The target is an acetyltransferase.

Target sequence: MRVLHIAAGKYQEASVSLLQKGEWTGTLKKRFDFDWEKEEQYEVYKITVTGDNSIQGLMSLLTIAPELRLEIRLLESARENIGSAKVYDRIAGCLIAFACKLAFKRGFGGFVSLVPKTELIAHYIAKYNFFPQGKHLAIDGDASFTLITEYLENDSK

Starting minibinder sequence: NTLEMLMARLERAYESSKRIYPGSDRLVSPEEFEALREKLRSLEGESEEVIAELAQEIMKALFR

Here is the predicted structure of the unmutated complex.
């Protein structure tokens, strides 16, 4: 998977892996708004950029097996990736696409859901092709595959 | 209805897999898919836990 370093105009390799116990420390805490310690009971994933060795985004997942559903509980980019001075683009896209890939592997047909802040609903629909379903947004099938192709398997030049 | 929702999701998963893996020998044929779809439909009246467990196995079975 690849993220875009905006100032350099270049894609850089990134990887998603479980956040290890002890990685949520004082310097990392200053770079995120959510209290990720409270998410320890869930699967917490980090995205890291090769050569940078810094965590650039976090995502927590909840498996809701009776509904064959993988829910994104929280999704947050590091502070340096938010706003006009954004360092890396595609952080959220790579994390969401990783969740879609897990949802295929787990036999959920790529079905991923989230409950966004009201002001972000239109953003998730327009950028990632989520669709409304009850109280949450959801994605599956072709749309989940499109994210996997775009963010995880695409070698854009 | 949970079963109706899972039936629709099974169909979407198959259609998307045909796009992901065009011409793949690993994806079940349309005839095999209809058998999986009918297997899922036959769970009408089962508990939600049984439906979910068997639906997950049916979803995985889209690939040989």
């Amino acid at each position: 998977m690849r993220v875009l370093h905006i100032a350099a105009g270049k894609y850089q390799e990134a990887s998603v892996s479980l956040l290890q116990k002890g990685e949520w420390t004082g310097t990392l805490k200053k770079r995120f708004d959510f209290d990720w310690e409270k998410e320890e009971q869930y699967e917490v994933y980090k995205i890291t950029v090769t050569g940078d060795n810094s965590i650039q985004g976090l995502m927590s997942l909840l498996t809701i097996a009776p509904e064959l559903r993988l829910e994104i509980r929280l999704l947050e980019s590091a502070r340096e990736n938010i706003g006009s001075a954004k360092v890396y683009d595609r952080i959220a896209g790579c994390l969401i696409a990783f969740a879609c890939k897990l949802a295929f592997k787990r036999g959920f047909g790529g079905f991923v859901s989230l409950v966004p802040k009201t002001e972000l609903i239109a953003h998730y629909i327009a950028k990632y092709n989520f669709f409304p379903q009850g109280k949450h947004l959801a994605i599956d099938g072709d749309a989940s595959f499109t994210l996997i192709t775009e963010y995880l398997e695409n070698d854009s030049k | 209805n949970t079963l109706e929702m899972l039936m629709a999701r099974l169909e979407r998963a198959y259609e998307s897999s045909k796009r992901i893996y065009p011409g793949s020998d690993r994806l079940v044929s349309p005839e095999e898919f209809e058998a999986l779809r009918e297997k899922l439909r036959s769970l009408e009246g089962e508990s939600e836990e049984v439906i979910a467990e068997l639906a997950q196995e049916i979803m995985k079975a889209l690939f040989r």

All structures and binding effects described here came from computation, not from measurement.

## Mutant 1: L6D and R12N

The predicted binding outcome for L6D with R12N, compared with the starting design, was a loss. Both substitutions lay in the binder's first helix. Neither sequence could be placed reliably on the target, so no contact explained the difference. The starting design remained the parent sequence, the best so far and the basis for the next mutant.

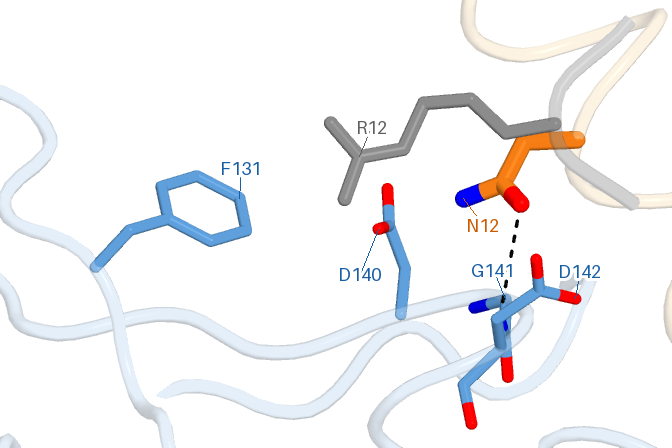
R12N near target F131 and D140, with the old side chain in gray, the new one in orange and target residues in blue. In every panel, a dashed line is a polar contact in that particular model; a bond that most other predictions lack is treated as absent in the text.

## Mutant 2: A13M

Introducing A13M into the binder left its predicted affinity about unchanged. The longer, flexible side chain in helix 1 did not resolve how the binder sat on the target, and A13 was retained.

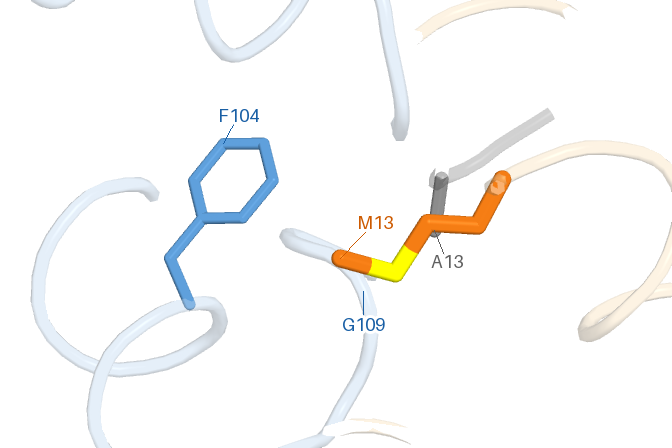
A13M near target F104 and G109.

## Mutant 3: S16T

Against the parent sequence, S16T likely tied on predicted binding. Threonine kept the hydroxyl at this helix 1 position and added a methyl group. The binding geometry remained uncertain, and the substitution was not adopted.

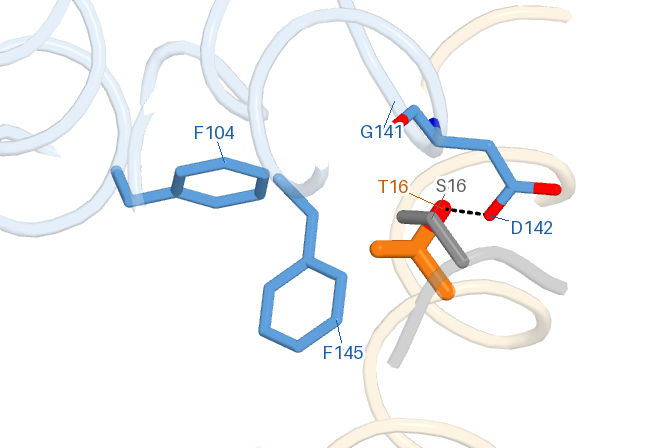
S16T near target F104, G141, D142 and F145.

## Mutant 4: R12Y and M59L

It seemed that R12Y with M59L left predicted affinity lower. The pair removed a positive charge from helix 1 and put a branched side chain in helix 3. Without a dependable model of the complex, the loss could not be traced to either, and both were dropped.

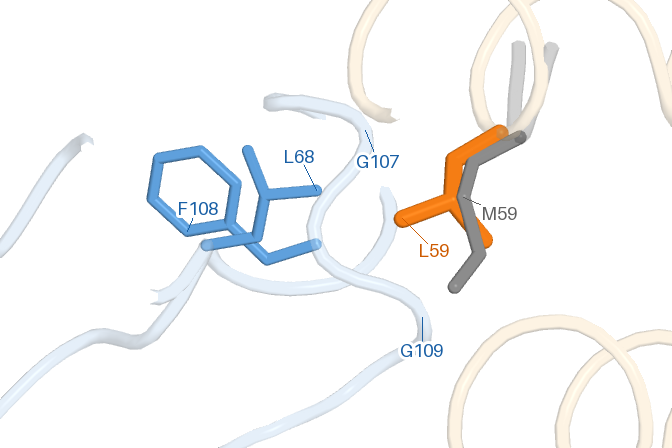
M59L near target L68, G107, F108 and G109.

## Mutant 5: A52N

A52N tended to worsen predicted binding. It replaced a methyl group in helix 3 with a polar amide, but there was still no trustworthy interface from which to read a cause. The parent sequence stood.

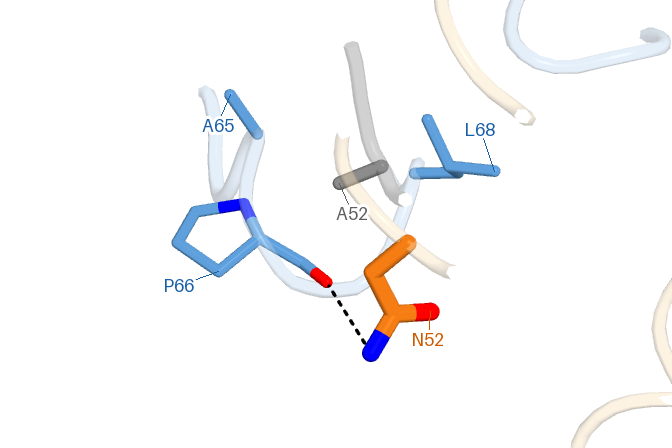
A52N near target A65, P66 and L68.

## Mutant 6: S16A and A52V

Next to the parent sequence, the mutant carrying S16A and A52V was predicted to bind far better, and a well-defined complex appeared. In helix 1, A16 rested against target G141, D142 and F145. In helix 3, V52 met target P66 and L68.

Alanine favors helices and fits where surfaces approach closely, while valine offers a compact nonpolar surface suited to proline and leucine. Either effect could have helped, but neither substitution was tested alone. Both entered the parent sequence.

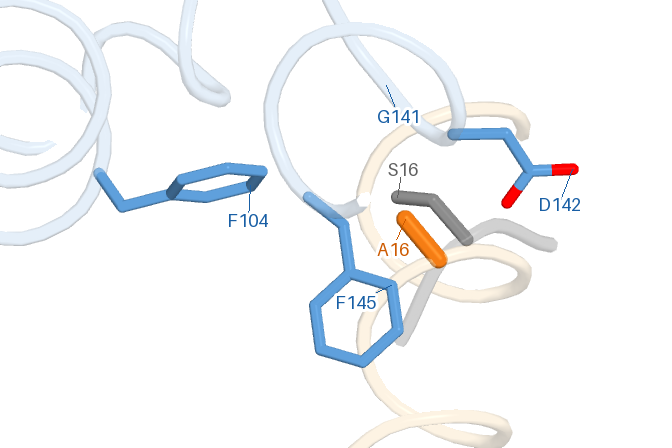
S16A near target F104, G141, D142 and F145.

## Mutant 7: R9F

For R9F, the computed outcome against the new parent sequence was a large loss. From helix 1, R9 had hydrogen-bonded to the backbone of target E67, L68 and F108 while lying against F111. With phenylalanine, the binder no longer had a reliable placement. Arginine can donate hydrogen bonds to several backbone carbonyls at once, whereas a phenyl ring donates none, which probably explained the result. R9 was kept.

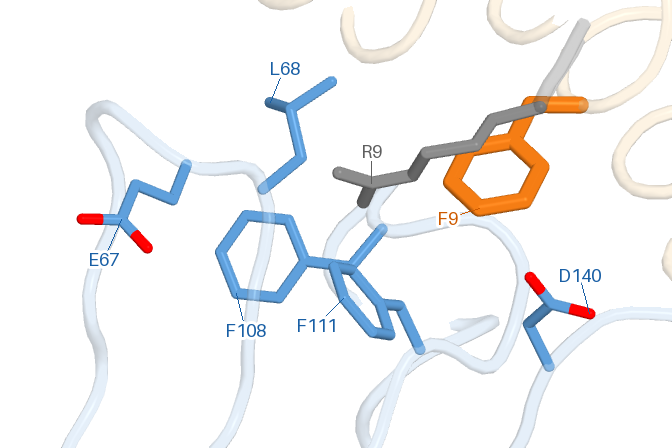
R9F near target E67, L68, F108 and F111.

## Mutant 8: R9P and K60D

Introducing R9P and K60D greatly decreased predicted affinity, and the complex again became ill-defined. Proline could not reproduce the hydrogen bonds of R9 and may also have distorted helix 1. In helix 3, aspartate replaced a long lysine that had lain against target R106. Losing R9 might have been sufficient, so the cost of K60D was unknown. Neither was retained.

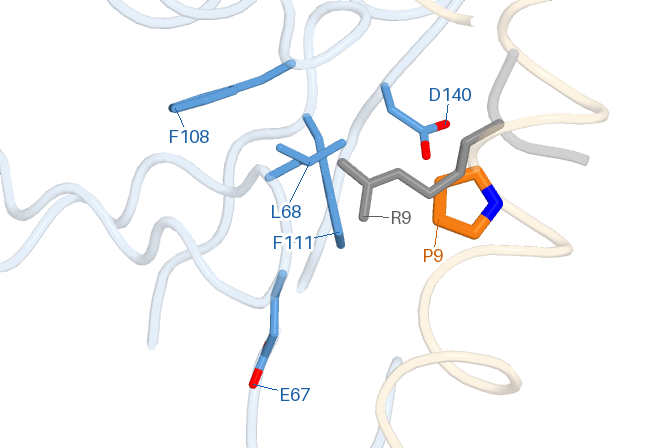
R9P near target E67, L68, F108 and F111.

## Mutant 9: M59K and K60E

Against the parent sequence, M59K with K60E likely lost on predicted binding, and by a wide margin. In helix 3, M59 had covered target G107 and F108, and K60 had touched R106. The mutant had no clear binding geometry.

Placing a charge where methionine met the target loop may have been costly. Glutamate might seem a natural partner for target R106, but any such benefit failed to rescue the pair. Both were discarded.

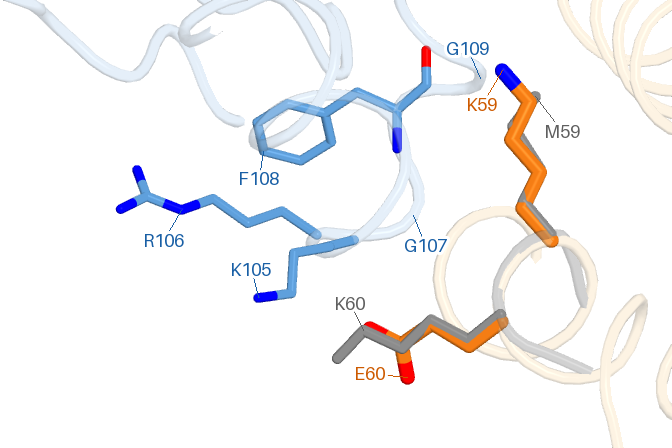
M59K and K60E near target R106, G107 and F108, with the mutant laid onto the earlier design's pose.

## Mutant 10: R9W

R9W appeared to leave predicted affinity much lower, with no dependable placement on the target. Tryptophan has a broad face for packing, but its single side-chain donor could hardly replace arginine's bonds to three target residues. Together with R9F, this suggested that the site needed multiple hydrogen bonds more than aromatic bulk. R9 stayed.

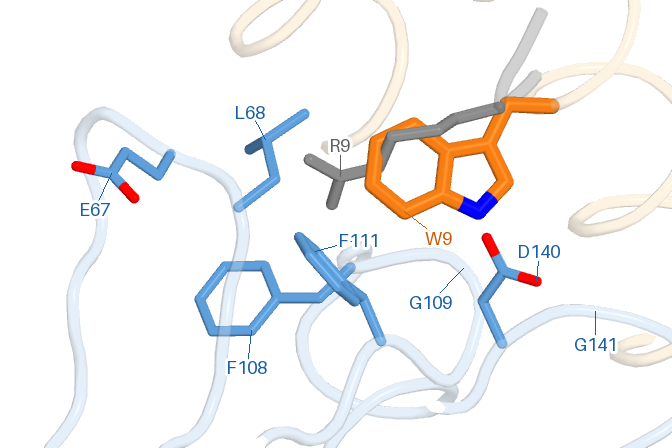
R9W near target E67, L68, F108 and F111.

## Mutant 11: V52I

V52I tended to weaken computed binding. Isoleucine touched target P66 and L68 just as valine had, so the contacts did not account for the loss. The extra carbon may have been awkward to accommodate at this point on helix 3. V52 was kept.

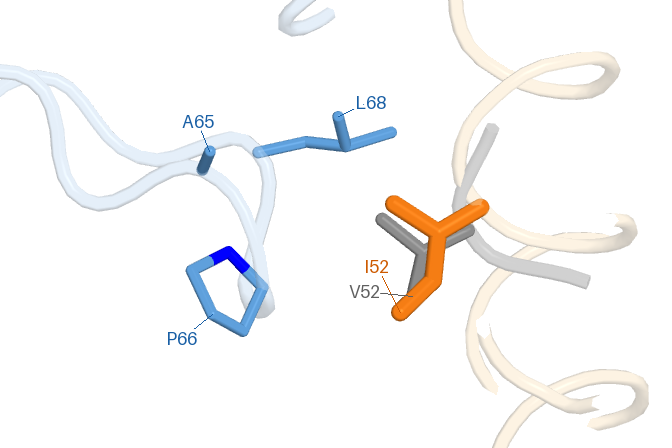
V52I near target A65, P66 and L68.

## Mutant 12: R12H and A13T

Compared with the parent sequence, the mutant with R12H and A13T was predicted to bind worse. R12 had formed a salt bridge with target D140, whereas H12 hydrogen-bonded to it and touched F131. A13 had only grazed target G109, while T13 sat against it and also hydrogen-bonded to D140.

Elsewhere, helix 1 gained contacts through M5, L6 and I20, but in helix 3, V52, Q56 and K60 lost theirs with target L68, F108 and R106, respectively. The new interactions apparently did not repay the lost charge pairing and helix 3 packing. The pair was set aside.

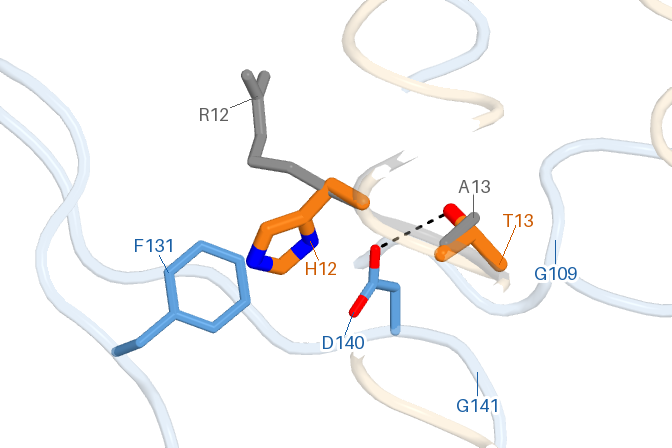
R12H and A13T near target G109, F131 and D140, with the old binder laid onto the new pose.

## Mutant 13: L27E

The predicted outcome for L27E, relative to the parent sequence, was a large gain. Neither residue at this binder loop position made lasting contact with the target. Elsewhere, binder A16 exchanged its contact with target D142 for one with F104, and binder R19 gained packing against D142 and a hydrogen bond to T146. Binder Q56 lost contact with target F108.

The effect was presumably indirect, perhaps because glutamate suited the loop better and altered how the helices were presented, but the contacts did not establish a cause. L27E joined the parent sequence.

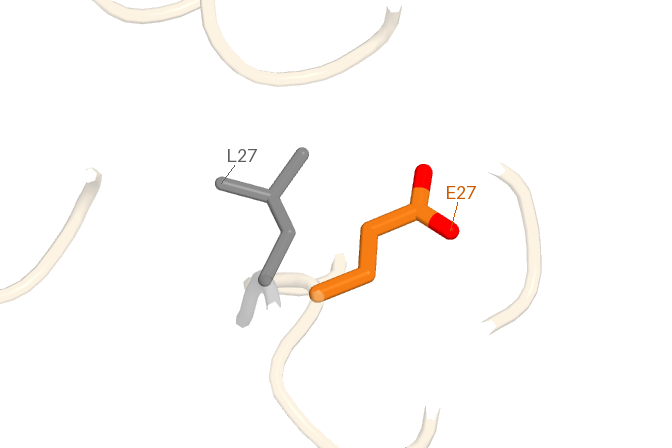
L27E, with no target residue close enough to be drawn.

## Mutant 14: R19F and F63Y

Introducing R19F and F63Y left predicted affinity essentially unchanged. In helix 1, R19 had touched target D142 and F145, with a salt bridge to D142 and a hydrogen bond to T146. F19 kept only the F145 contact. In helix 3, Y63 preserved the contact with target F104 and added K105, while the backbone of binder A16 gained a hydrogen bond to target D142. These changes may have offset one another, and neither substitution was adopted.

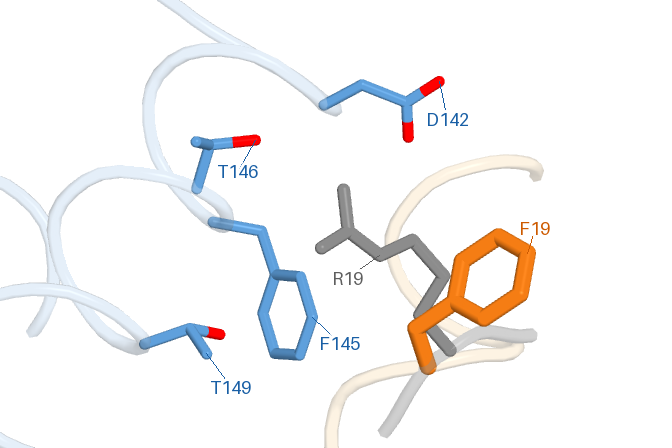
R19F near target D142, F145 and T146.

## Mutant 15: A16L and K60E

Against the parent sequence, A16L with K60E likely lost heavily on predicted binding. A16 had touched target F104 and G141, and L16 reached D142 and F145 as well. However, binder R19 lost its packing against those two residues and its hydrogen bond to T146, suggesting that leucine crowded it out. E60 kept lysine's contact with target G107 but lost R106. Either substitution could have contributed, and both were dropped.

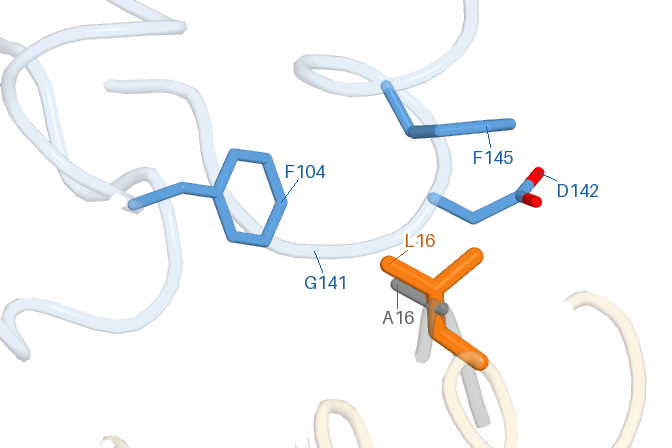
A16L near target F104, G141, D142 and F145.

## Mutant 16: R12K and R19Q

It seemed that R12K with R19Q left computed affinity lower. K12 preserved the salt bridge to target D140 but not arginine's packing against it. Q19 touched only target F145, giving up the interactions with D142 and T146, although binder A16 gained contact with D142. Weaker engagement of both target aspartates was a plausible cause, and the two arginines stayed.

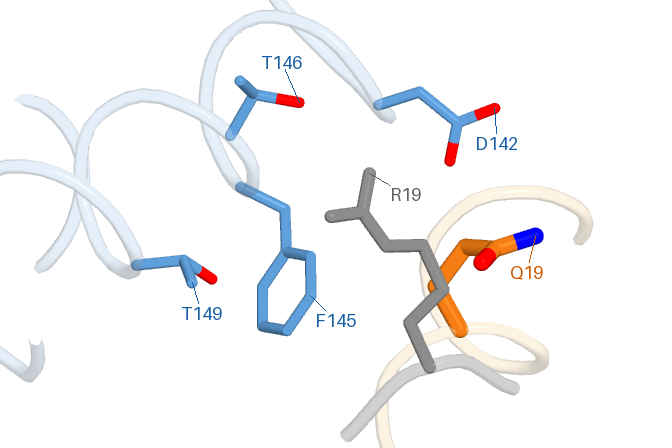
R19Q near target D142, F145 and T146.

## Mutant 17: M5Y and R26K

M5Y with R26K tended to improve predicted binding. M5, early in helix 1, had made no persistent target contact, whereas Y5 lay against target E67 and hydrogen-bonded to its backbone. Loop position 26 formed no stable contact with either side chain. Binder L6, R12 and I20 gained contacts with target L68, F131 and D142, respectively, while binder A16 lost F104 and binder R19 lost F145 and T146.

Tyrosine, combining a ring with a hydroxyl, was the more obvious contributor, though it was not tested alone. Both substitutions were carried forward.

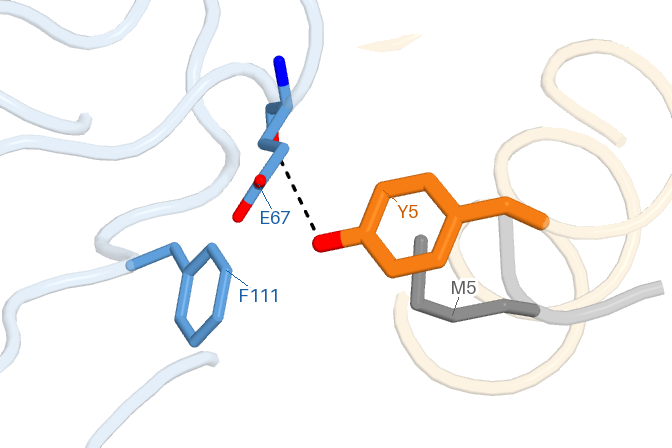
M5Y near target E67 and F111.

## Mutant 18: S42A and L54T

Next to the parent sequence, the mutant with S42A and L54T was predicted to bind about equally well. Neither position, in helices 2 and 3 respectively, engaged the target consistently before or after. Binder K60 regained contact with target R106 without evident benefit, and the pair was not kept.

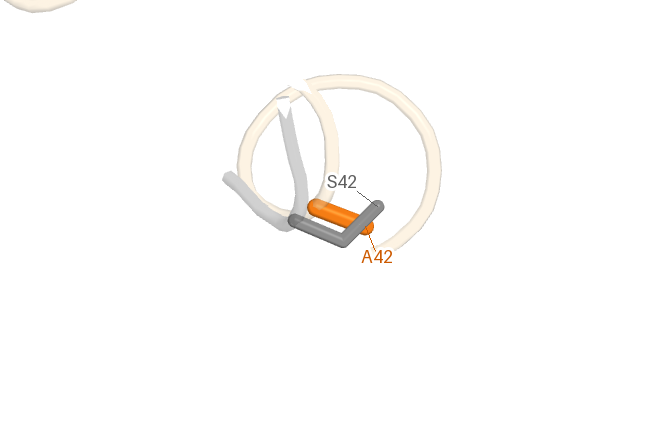
S42A, with no target residue close enough to be drawn.

## Mutant 19: E38A

The computed outcome for E38A, against the parent sequence, was a wash. Neither glutamate nor alanine at this helix 2 position held a target contact, which probably explained why the charge mattered little. E38 remained.

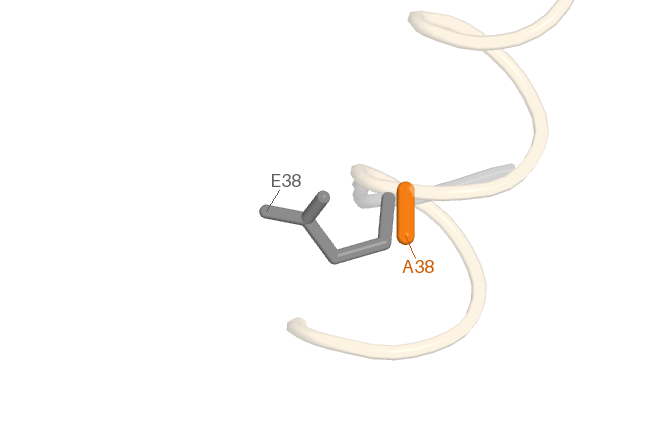
E38A, with no target residue close enough to be drawn.

## The final design

Mutant 17 was the best design overall, carrying M5Y, S16A, R26K, L27E and A52V. It had a confidently modelled interface and was predicted to bind far better than the starting design.

Final sequence: NTLEYLMARLERAYEASKRIYPGSDKEVSPEEFEALREKLRSLEGESEEVIVELAQEIMKALFR

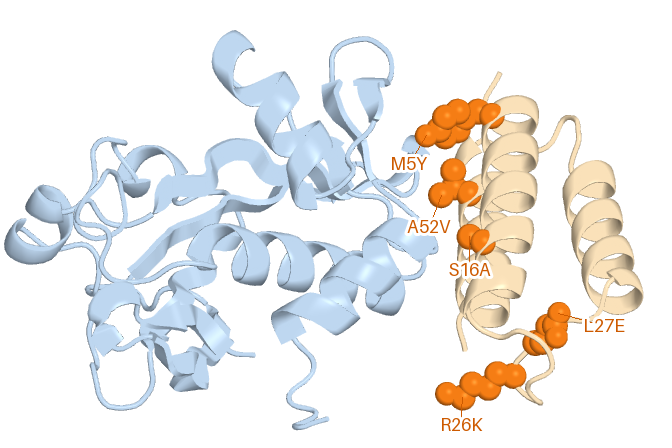
The final complex, with the target in pale blue, the binder in pale orange and side chains differing from the start as orange spheres.

The predictions favored an interface carried by helices 1 and 3. In helix 1, they most clearly favored arginine at position 9, bonding to the backbone of target E67, L68 and F108. The best design flanked it with Y5 and L6 against target E67 and L68, and paired R12 and R19 with target D140 and D142, although R19F was tolerated alongside F63Y. Small A16 fitted against target G141, and nonpolar I20 met D142 and F145.

In helix 3, the predictions favored compact valine at position 52, which joined binder E48 against target P66. Binder Q56 hydrogen-bonded to the backbone of target R106, M59 and K60 covered G107, and aromatic F63 met F104 and G109. Away from the interface, glutamate was strongly preferred to leucine at loop position 27.

The predictions argued against aromatic residues at binder position 9 and against asparagine or isoleucine at 52. Proline at 9, leucine at 16, lysine at 59, acidic residues at 60 and replacements for R12 also fared poorly, though each was tested only alongside another substitution.